A tryptophan on a loop, flanked in the sequence by arginines, was the landmark of this site on the PTS transporter subunit EIIB from an unclassified Cellulomonas. The binder was an antibody Fv. Every structure and binding outcome described here was computed from models of the complex, not measured.

Target: MTEVDAARVADALLAAVGGVGNIALLTRCWARLRFELVNPDAVDRDAVSAVPEVVLGVHQHGQFQVVLRAGLLETFAALENLLLQPRPAQDRRDEDAPYER

Starting design: VH: QVQLVQSGAEVKKPGASVKVSCKASGYDFTFYFIHWVRQAPGQRLEWMGDIYPRKGETGYNQKFKGRVTITRDTSASTAYMELSSLRSEDTAVYYCARENSTNLPSWGQGTLVTVSS VL: DIVMTQSPLSLPVTPGEPASISCRSRQSLLYDDGLRFLAWYLQKPGQSPQLLIYKDFNRASGVPDRFSGSGSGTDFTLKISRVEAEDVGVYYCFQTYDDLPTFGGGTKLEIK

The predicted pose of the binder on its target:
Amino acid sequence: MTEVDAARVADALLAAVGGVGNIALLTRCWARLRFELVNPDAVDRDAVSAVPEVVLGVHQHGQFQVVLRAGLLETFAALENLLLQPRPAQDRRDEDAPYER
Amino acid sequence: QVQLVQSGAEVKKPGASVKVSCKASGYDFTFYFIHWVRQAPGQRLEWMGDIYPRKGETGYNQKFKGRVTITRDTSASTAYMELSSLRSEDTAVYYCARENSTNLPSWGQGTLVTVSS
Amino acid sequence: DIVMTQSPLSLPVTPGEPASISCRSRQSLLYDDGLRFLAWYLQKPGQSPQLLIYKDFNRASGVPDRFSGSGSGTDFTLKISRVEAEDVGVYYCFQTYDDLPTFGGGTKLEIK
């Protein structure tokens, strides 16, 4: 198994797609993370591409999809854990900020 | 070791439904997608759909136009595939398989479904 | 759908000799960093499919090194350096490049 820092990748992707408040649903299929986003325009495509583990980020089939070269299952699990956590006061303030388009 | 054990062969009439089970063992059932693939006699393998057992989310091949329903029972570590409005061309061996993100390394033994009048 | 076409449909081989099986995709399966998500399966007579080769042409656990894969964006090859009797069956290529995975039509390897 490739030694991937799934927590780092998950944190980076979460921020790049607009934070927990912007994710209506997270799924995966094959090597793809699939984000159904509240505001698809909030995705920071440059931030997504800057993650070394990301092969491709694309809007497709009503989702933002991210293909990872390695560590997909571990990253998916890390993202799921982040989505279940209570929102800290800092995140609540950040989620109220307007998303850039 | 990963094992996928499917329910036994079935004979059905056109217009009926069939529900095939796939009981998993040897791994965390909830974490890995289960896929359903069929093979008509002498034909290629054909992907039908999948399920993510933890959340119950499914994806389907549109060829089947809503005739396929994939479900699971996490307490029984079992996935199910139901195919409705059966036709003679649905005669096939139906397989379940566990994904590892890029491929299907573990397969069930297959379930023959015969549709005849 | 990404159409996967295999050739030949049937491949009779004398034991001990090499075999080569082709698979062509209708569109490129190439991501920016190389070929990904093209797999090969063997279905022996009366058995479930078994994984031989997965992404970036890696052999699955327990698969002998006489099996190898290669390819480009649309053209892929499975080679068997020395065919053995246990290699009889139908070989399928399989793509997971997009959301709808598809299999090739199969190549039946036979001992003559």

Numbering is sequential along each chain. Binder residues are marked VH or VL, and unmarked residues, such as that tryptophan, W30, are the target's.

## Step 1: VH Y52R

VH Y52, in CDR-H2, rested against F76 and hydrogen-bonded to E80 on a target helix. In the VH Y52R variant, the binder's predicted hold was weaker. Arginine still reached F76 and formed a salt bridge with E80, but the binder shifted, losing contacts with A77 and A31. The ring may have seated it better.

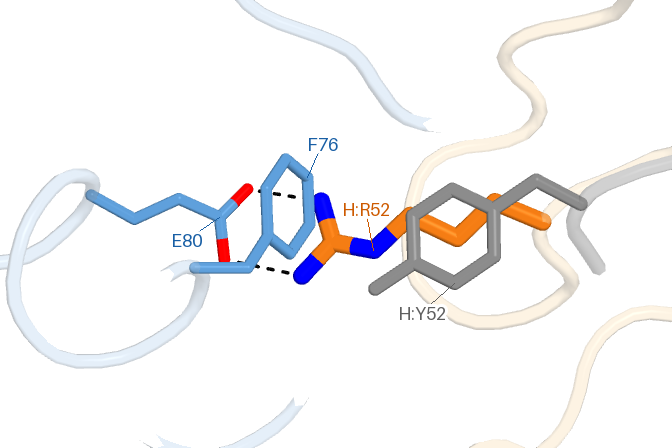
VH Y52R beside F76 and E80, with the old side chain gray, the new one orange and target residues blue. These views use one predicted model apiece and draw its polar contacts as dashes; the text follows the consensus of the predictions, so the two can differ.

## Step 2: VH R54Y

VH R54, in the same loop, formed a salt bridge with E80. Against the best design so far, VH R54Y was predicted to make a poorer binder. The pose moved, and tyrosine lay against P86 and R87, hydrogen-bonding to the P86 backbone. These contacts apparently could not replace the charge pair.

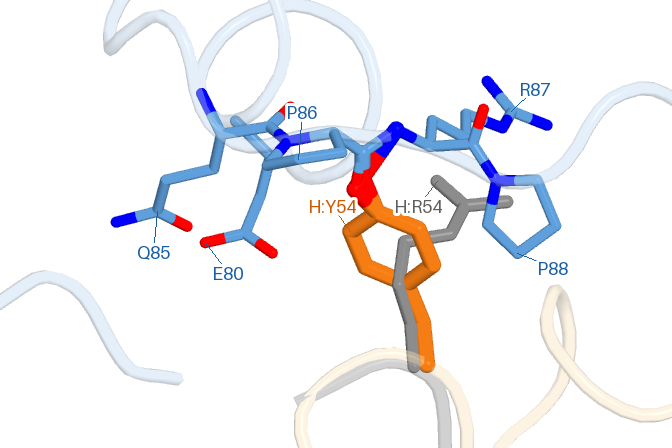
VH R54Y with E80, P86 and R87, the old binder overlaid on the new pose.

## Step 3: VL L100F

VL L100, in CDR-L3, had no consistent contact with the target. Relative to the best design so far, VL L100F was predicted to bind better, and it was carried forward. Phenylalanine only grazed R101, too little to explain the gain.

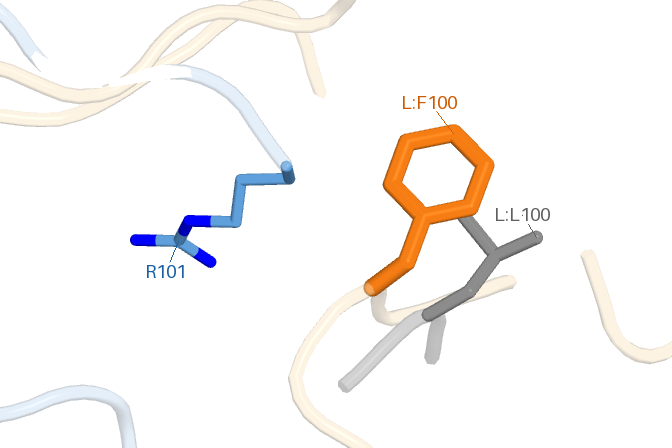
VL L100F near R101.

## Step 4: VH H35Y and VH E99Y

VH H35 (CDR-H1) and VH E99 (CDR-H3) both lay against W30, and the glutamate also paired with R28. Modeling suggested that, with tyrosine at both positions, the binder lost much of its affinity. No reliable pose emerged. Two larger rings may have crowded the tryptophan, though neither was tested alone.

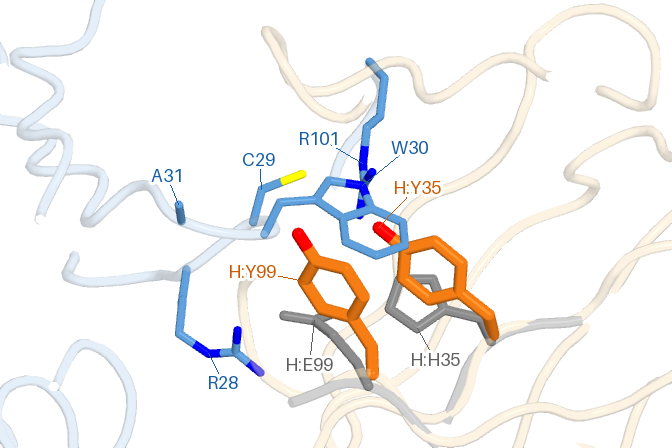
VH H35Y and VH E99Y around R28 and W30, overlaid on the earlier pose.

## Step 5: VH E99Q and VL P101I

These replacements changed VH E99, which touched R28 and W30, and VL P101, a CDR-L3 neighbor of W30. Together they weakened predicted binding. Both new residues still met W30, but the R28 salt bridge vanished, the binder shifted, and VH S101 left A31, L72 and L73. Touching the tryptophan was evidently not enough.

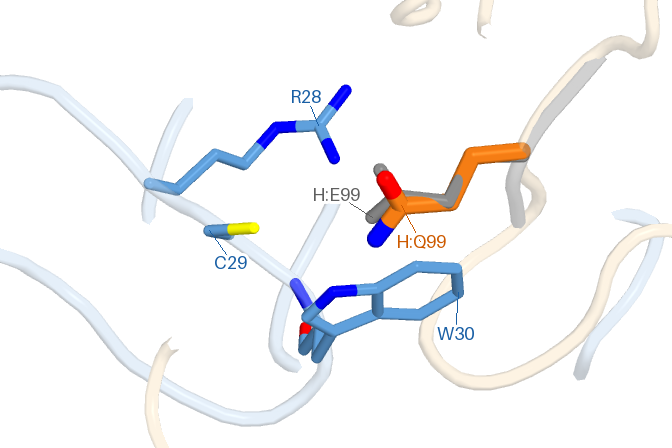
VH E99Q with R28, C29 and W30, the old binder overlaid on the new pose.

## Step 6: VL K55Q and VL D99Y

VL K55, in CDR-L2, hydrogen-bonded to the R69 backbone, while VL D99, in CDR-L3, touched C29 and paired with R34. In the double variant, the modeled hold was much weaker. Glutamine made no lasting contact, and tyrosine merely brushed R28, C29, W30 and R34 in a shifted pose. Either replacement could have been responsible.

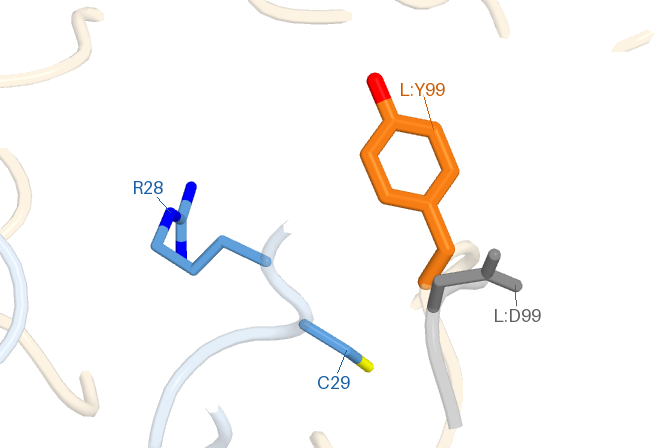
VL D99Y near R28 and C29, the old binder overlaid on the new pose.

## Step 7: VH E99W and VL P101E

VH E99, the partner of R28, and VL P101 again changed together, both having bordered W30. Against the best design so far, the pair was predicted to make a far poorer binder. The complex could not be modeled with confidence. Added bulk and a newly placed charge may both have suited the tryptophan's pocket badly.

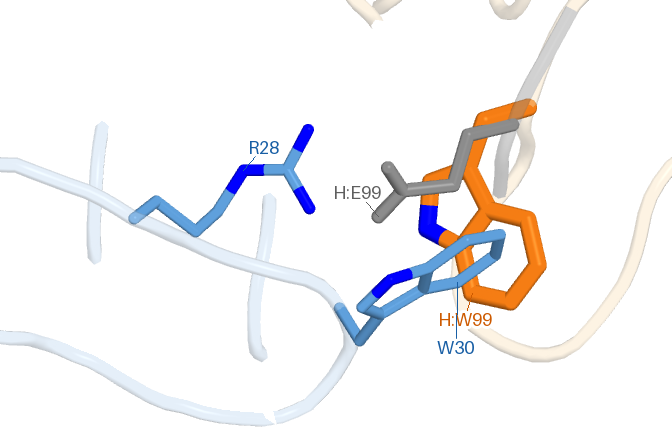
VH E99W near R28 and W30, overlaid on the earlier pose.

## Step 8: VH Y32D and VL D32T

VH Y32, in CDR-H1, leaned on the helix residue L73, and VL D32, in CDR-L1, skimmed V55. Relative to the best design so far, this variant was expected to bind worse. Threonine still skimmed V55, while the new aspartate paired with R28. That bridge, with fresh contacts to C29 and Q65, seemingly did not compensate for leaving the hydrophobic L73.

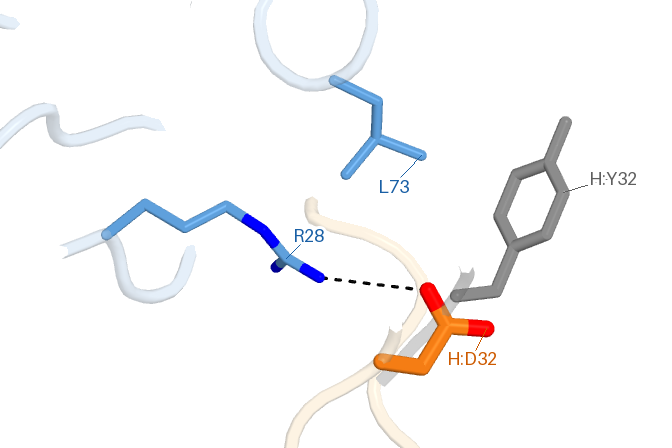
VH Y32D with R28 and L73.

## Step 9: VH Y32I and VL P101G

Here VH Y32, against L73, became isoleucine, and VL P101, against W30, became glycine. Modeling suggested that the binder lost affinity. Isoleucine found no stable partner, glycine scarcely reached W30, and VH F31 slipped off L73 and A77 as the pose changed. Smaller side chains may have left both surfaces poorly supported.

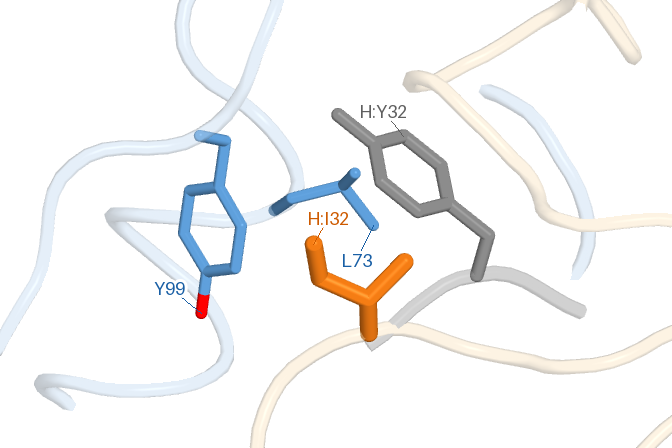
VH Y32I with the target's L73 and Y99.

## Step 10: VL D33Q and VL K55T

VL D33, in CDR-L1, touched V55 and formed a salt bridge with R69, whose backbone accepted a hydrogen bond from VL K55. The two replacements reduced predicted binding. Neither new residue kept a regular contact, so releasing both holds on R69 was the likely cost.

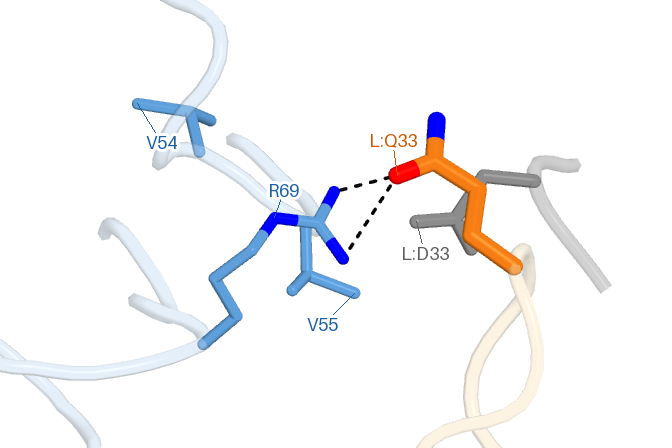
VL D33Q with V55 and R69.

## Step 11: VL Y31D

VL Y31, in CDR-L1, covered the strand residues V55, L56 and V67 and hydrogen-bonded to R32. In the VL Y31D variant, the computed hold was far weaker. The binder shifted, and aspartate retained only V55. Although a negative charge might seem suited to R32, a short, charged side chain was probably a poor cover for this hydrophobic patch.

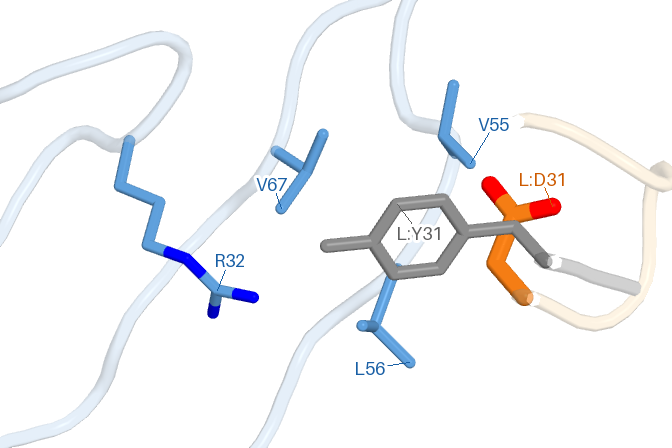
VL Y31D with R32, V55, L56 and V67.

## Step 12: VH Y52E and VH N103F

VH Y52 contacted F76 and E80, and VH N103, in CDR-H3, lightly touched W30. Against the best design so far, these replacements were predicted to give a much poorer binder. No dependable pose was found. Glutamate could have been repelled by E80, or phenylalanine could have crowded W30.

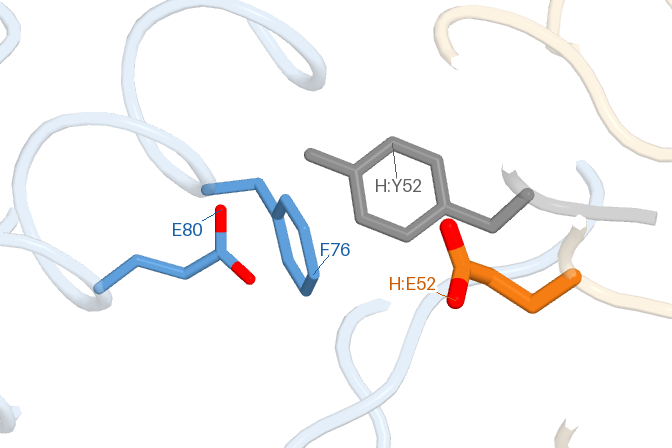
VH Y52E with F76 and E80.

## Step 13: VH E57Q and VL L35I

VH E57, in CDR-H2, just reached L25 and T27, while VL L35, in CDR-L1, lay against R69. Relative to the best design so far, the variant was predicted to bind far better, and both replacements were kept. Glutamine hydrogen-bonded to T27 and touched E95, and isoleucine contacted V55 as well as R69. Removing a negative charge near E95 and extending the hydrophobic packing may each have helped. The gain came despite the loss of the salt bridge between VH E99 and R28.

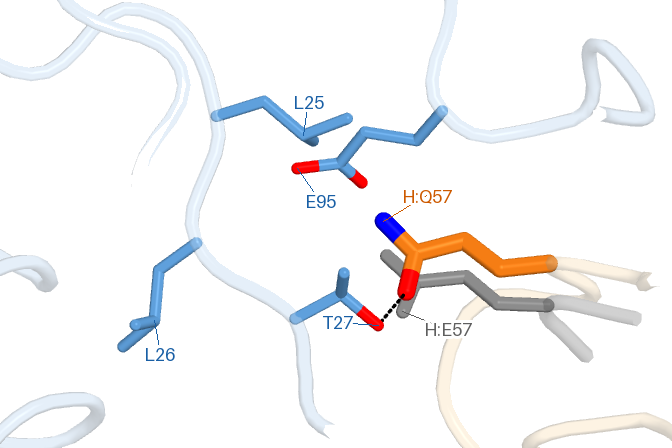
VH E57Q with L25, T27 and E95.

## Step 14: VH G56R and VL P101W

VH G56, in CDR-H2, grazed D96, and VL P101 sat against W30. Modeling suggested that the pair of replacements cost the binder much of its affinity. Arginine found no consistent partner. The new tryptophan touched C29 and W30, but VL D99 lost C29 and R34, perhaps displaced by its bulk. The bridge from VH E99 to R28 returned without rescuing the design.

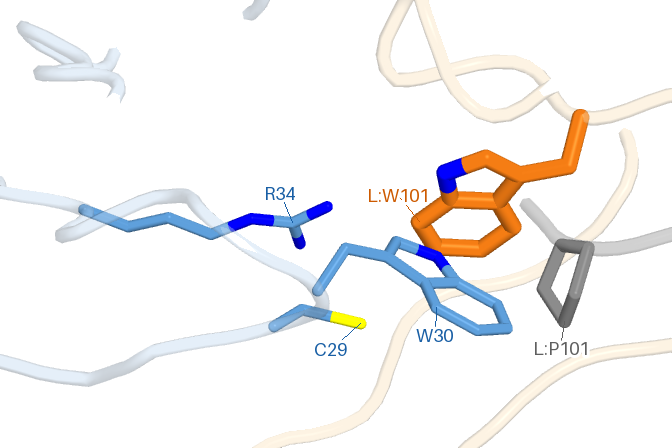
VL P101W with C29, W30 and R34.

## Step 15: VL P101T

This time VL P101, beside W30, was replaced alone. Threonine greatly weakened predicted binding. It still touched W30, but VL D99 lost its bridge to R34 and VH Q57 its hydrogen bond to T27. Proline's rigid ring probably shaped CDR-L3, consistent with the losses in every variant that replaced it.

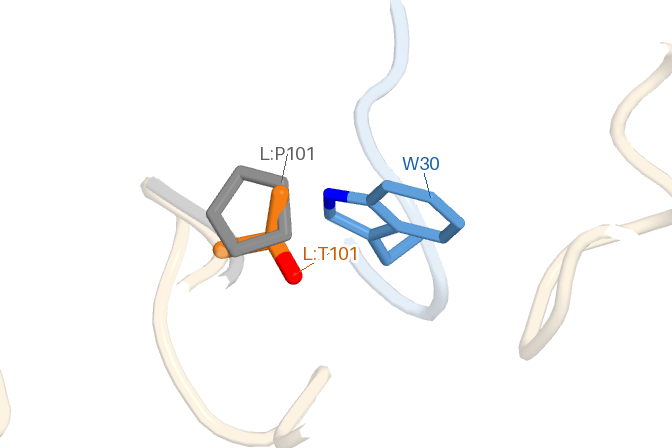
VL P101T beside W30.

## Step 16: VH N100S and VL D99L

VH N100, in CDR-H3, brushed L73. VL D99 touched C29, paired with R34, and hydrogen-bonded to H61 and, through its backbone, R101. In the double variant, the predicted hold was stronger, and both replacements were carried forward.

Serine still only brushed L73. Leucine nestled against C29, R34 and H61, with backbone hydrogen bonds to W30 and R101. VL D98 gained a salt bridge with R32 and VH T102 reached A31, although hydrogen bonds to T27 and A31 were lost. Leucine may have fitted where the larger tyrosine of step 6 did not, but neither was tested alone.

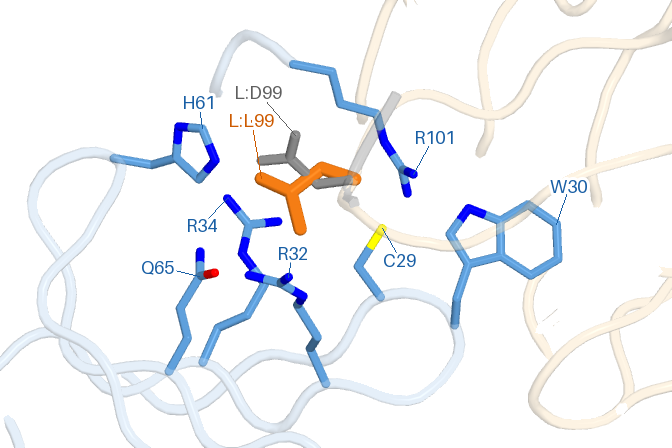
VL D99L among C29, W30, R32, R34, H61 and R101.

## Step 17: VH Y32G

VH Y32 still rested on L73. Against the best design so far, VH Y32G was predicted to make a far poorer binder. Glycine offered no lasting contact, VH F31 lost R28 and F76, and VH T102 left A31, although VH E99 regained R28. As steps 8 and 9 had hinted, the ring probably both covered L73 and braced its neighbors.

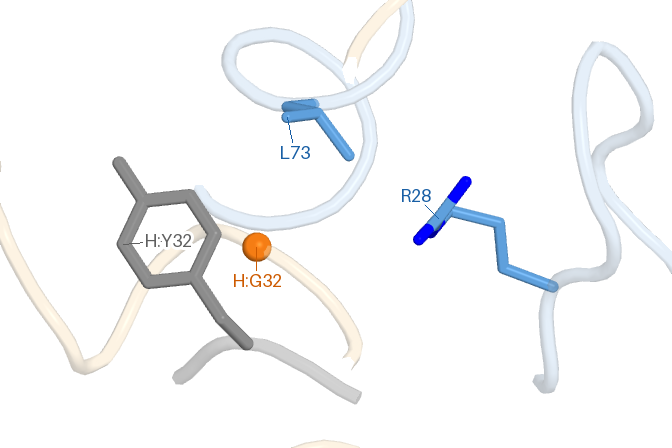
VH Y32G with R28 and L73.

## Step 18: VH S100R

VH S100 made only glancing contact with L73. Relative to the best design so far, VH S100R was expected to bind about the same, and serine stayed. Arginine likewise grazed L73, while VH Q57 regained T27 and VH T102 met W30. This position seemed tolerant of size and charge.

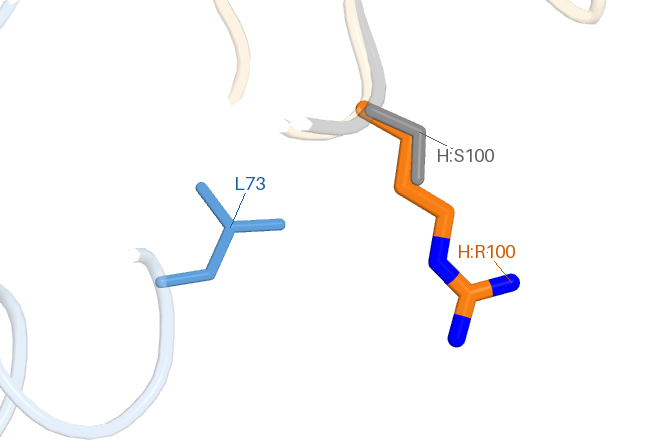
VH S100R near L73.

## The final design and its target

The best design overall came from step 16 and was predicted to bind far better than the start, with a confidently modeled interface. It carried VH E57Q and VH N100S, together with VL L35I, VL D99L and VL L100F.

Final design: VH: QVQLVQSGAEVKKPGASVKVSCKASGYDFTFYFIHWVRQAPGQRLEWMGDIYPRKGQTGYNQKFKGRVTITRDTSASTAYMELSSLRSEDTAVYYCARESSTNLPSWGQGTLVTVSS VL: DIVMTQSPLSLPVTPGEPASISCRSRQSLLYDDGIRFLAWYLQKPGQSPQLLIYKDFNRASGVPDRFSGSGSGTDFTLKISRVEAEDVGVYYCFQTYDLFPTFGGGTKLEIK

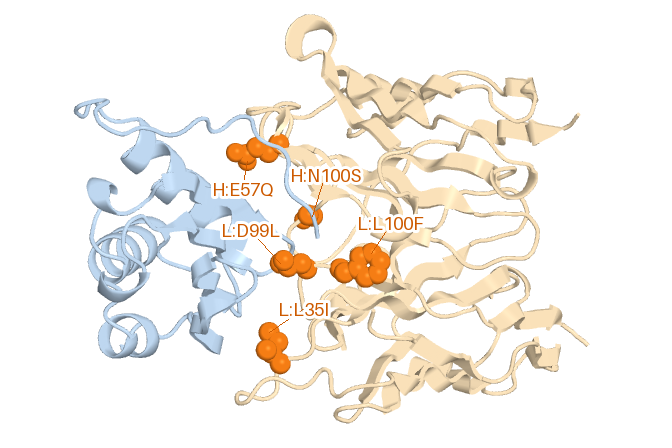
The final complex, with the target pale blue, the binder pale orange and changed side chains as orange spheres.

The predictions favored a close-fitting pocket for W30, lined by VH H35, VH E99, VH L104, VL F94, VL T96 and especially the proline at VL 101. They also favored aromatic rings on either side: VH Y32 on L73, VH Y52 on F76 and E80, and VL Y31 over V55, L56 and V67. Charge appeared useful where VH R54 met E80 and where VL D33 and VL K55 held R69, though the latter two were never changed alone. With the same caution, the models favored a neutral amide at VH 57 and medium-sized hydrophobic side chains at VL 35 and VL 99. Phenylalanine was preferred to leucine at VL 100.

The predictions argued against adding bulk around W30, replacing the proline, or giving up those tyrosines for the sake of a possible salt bridge.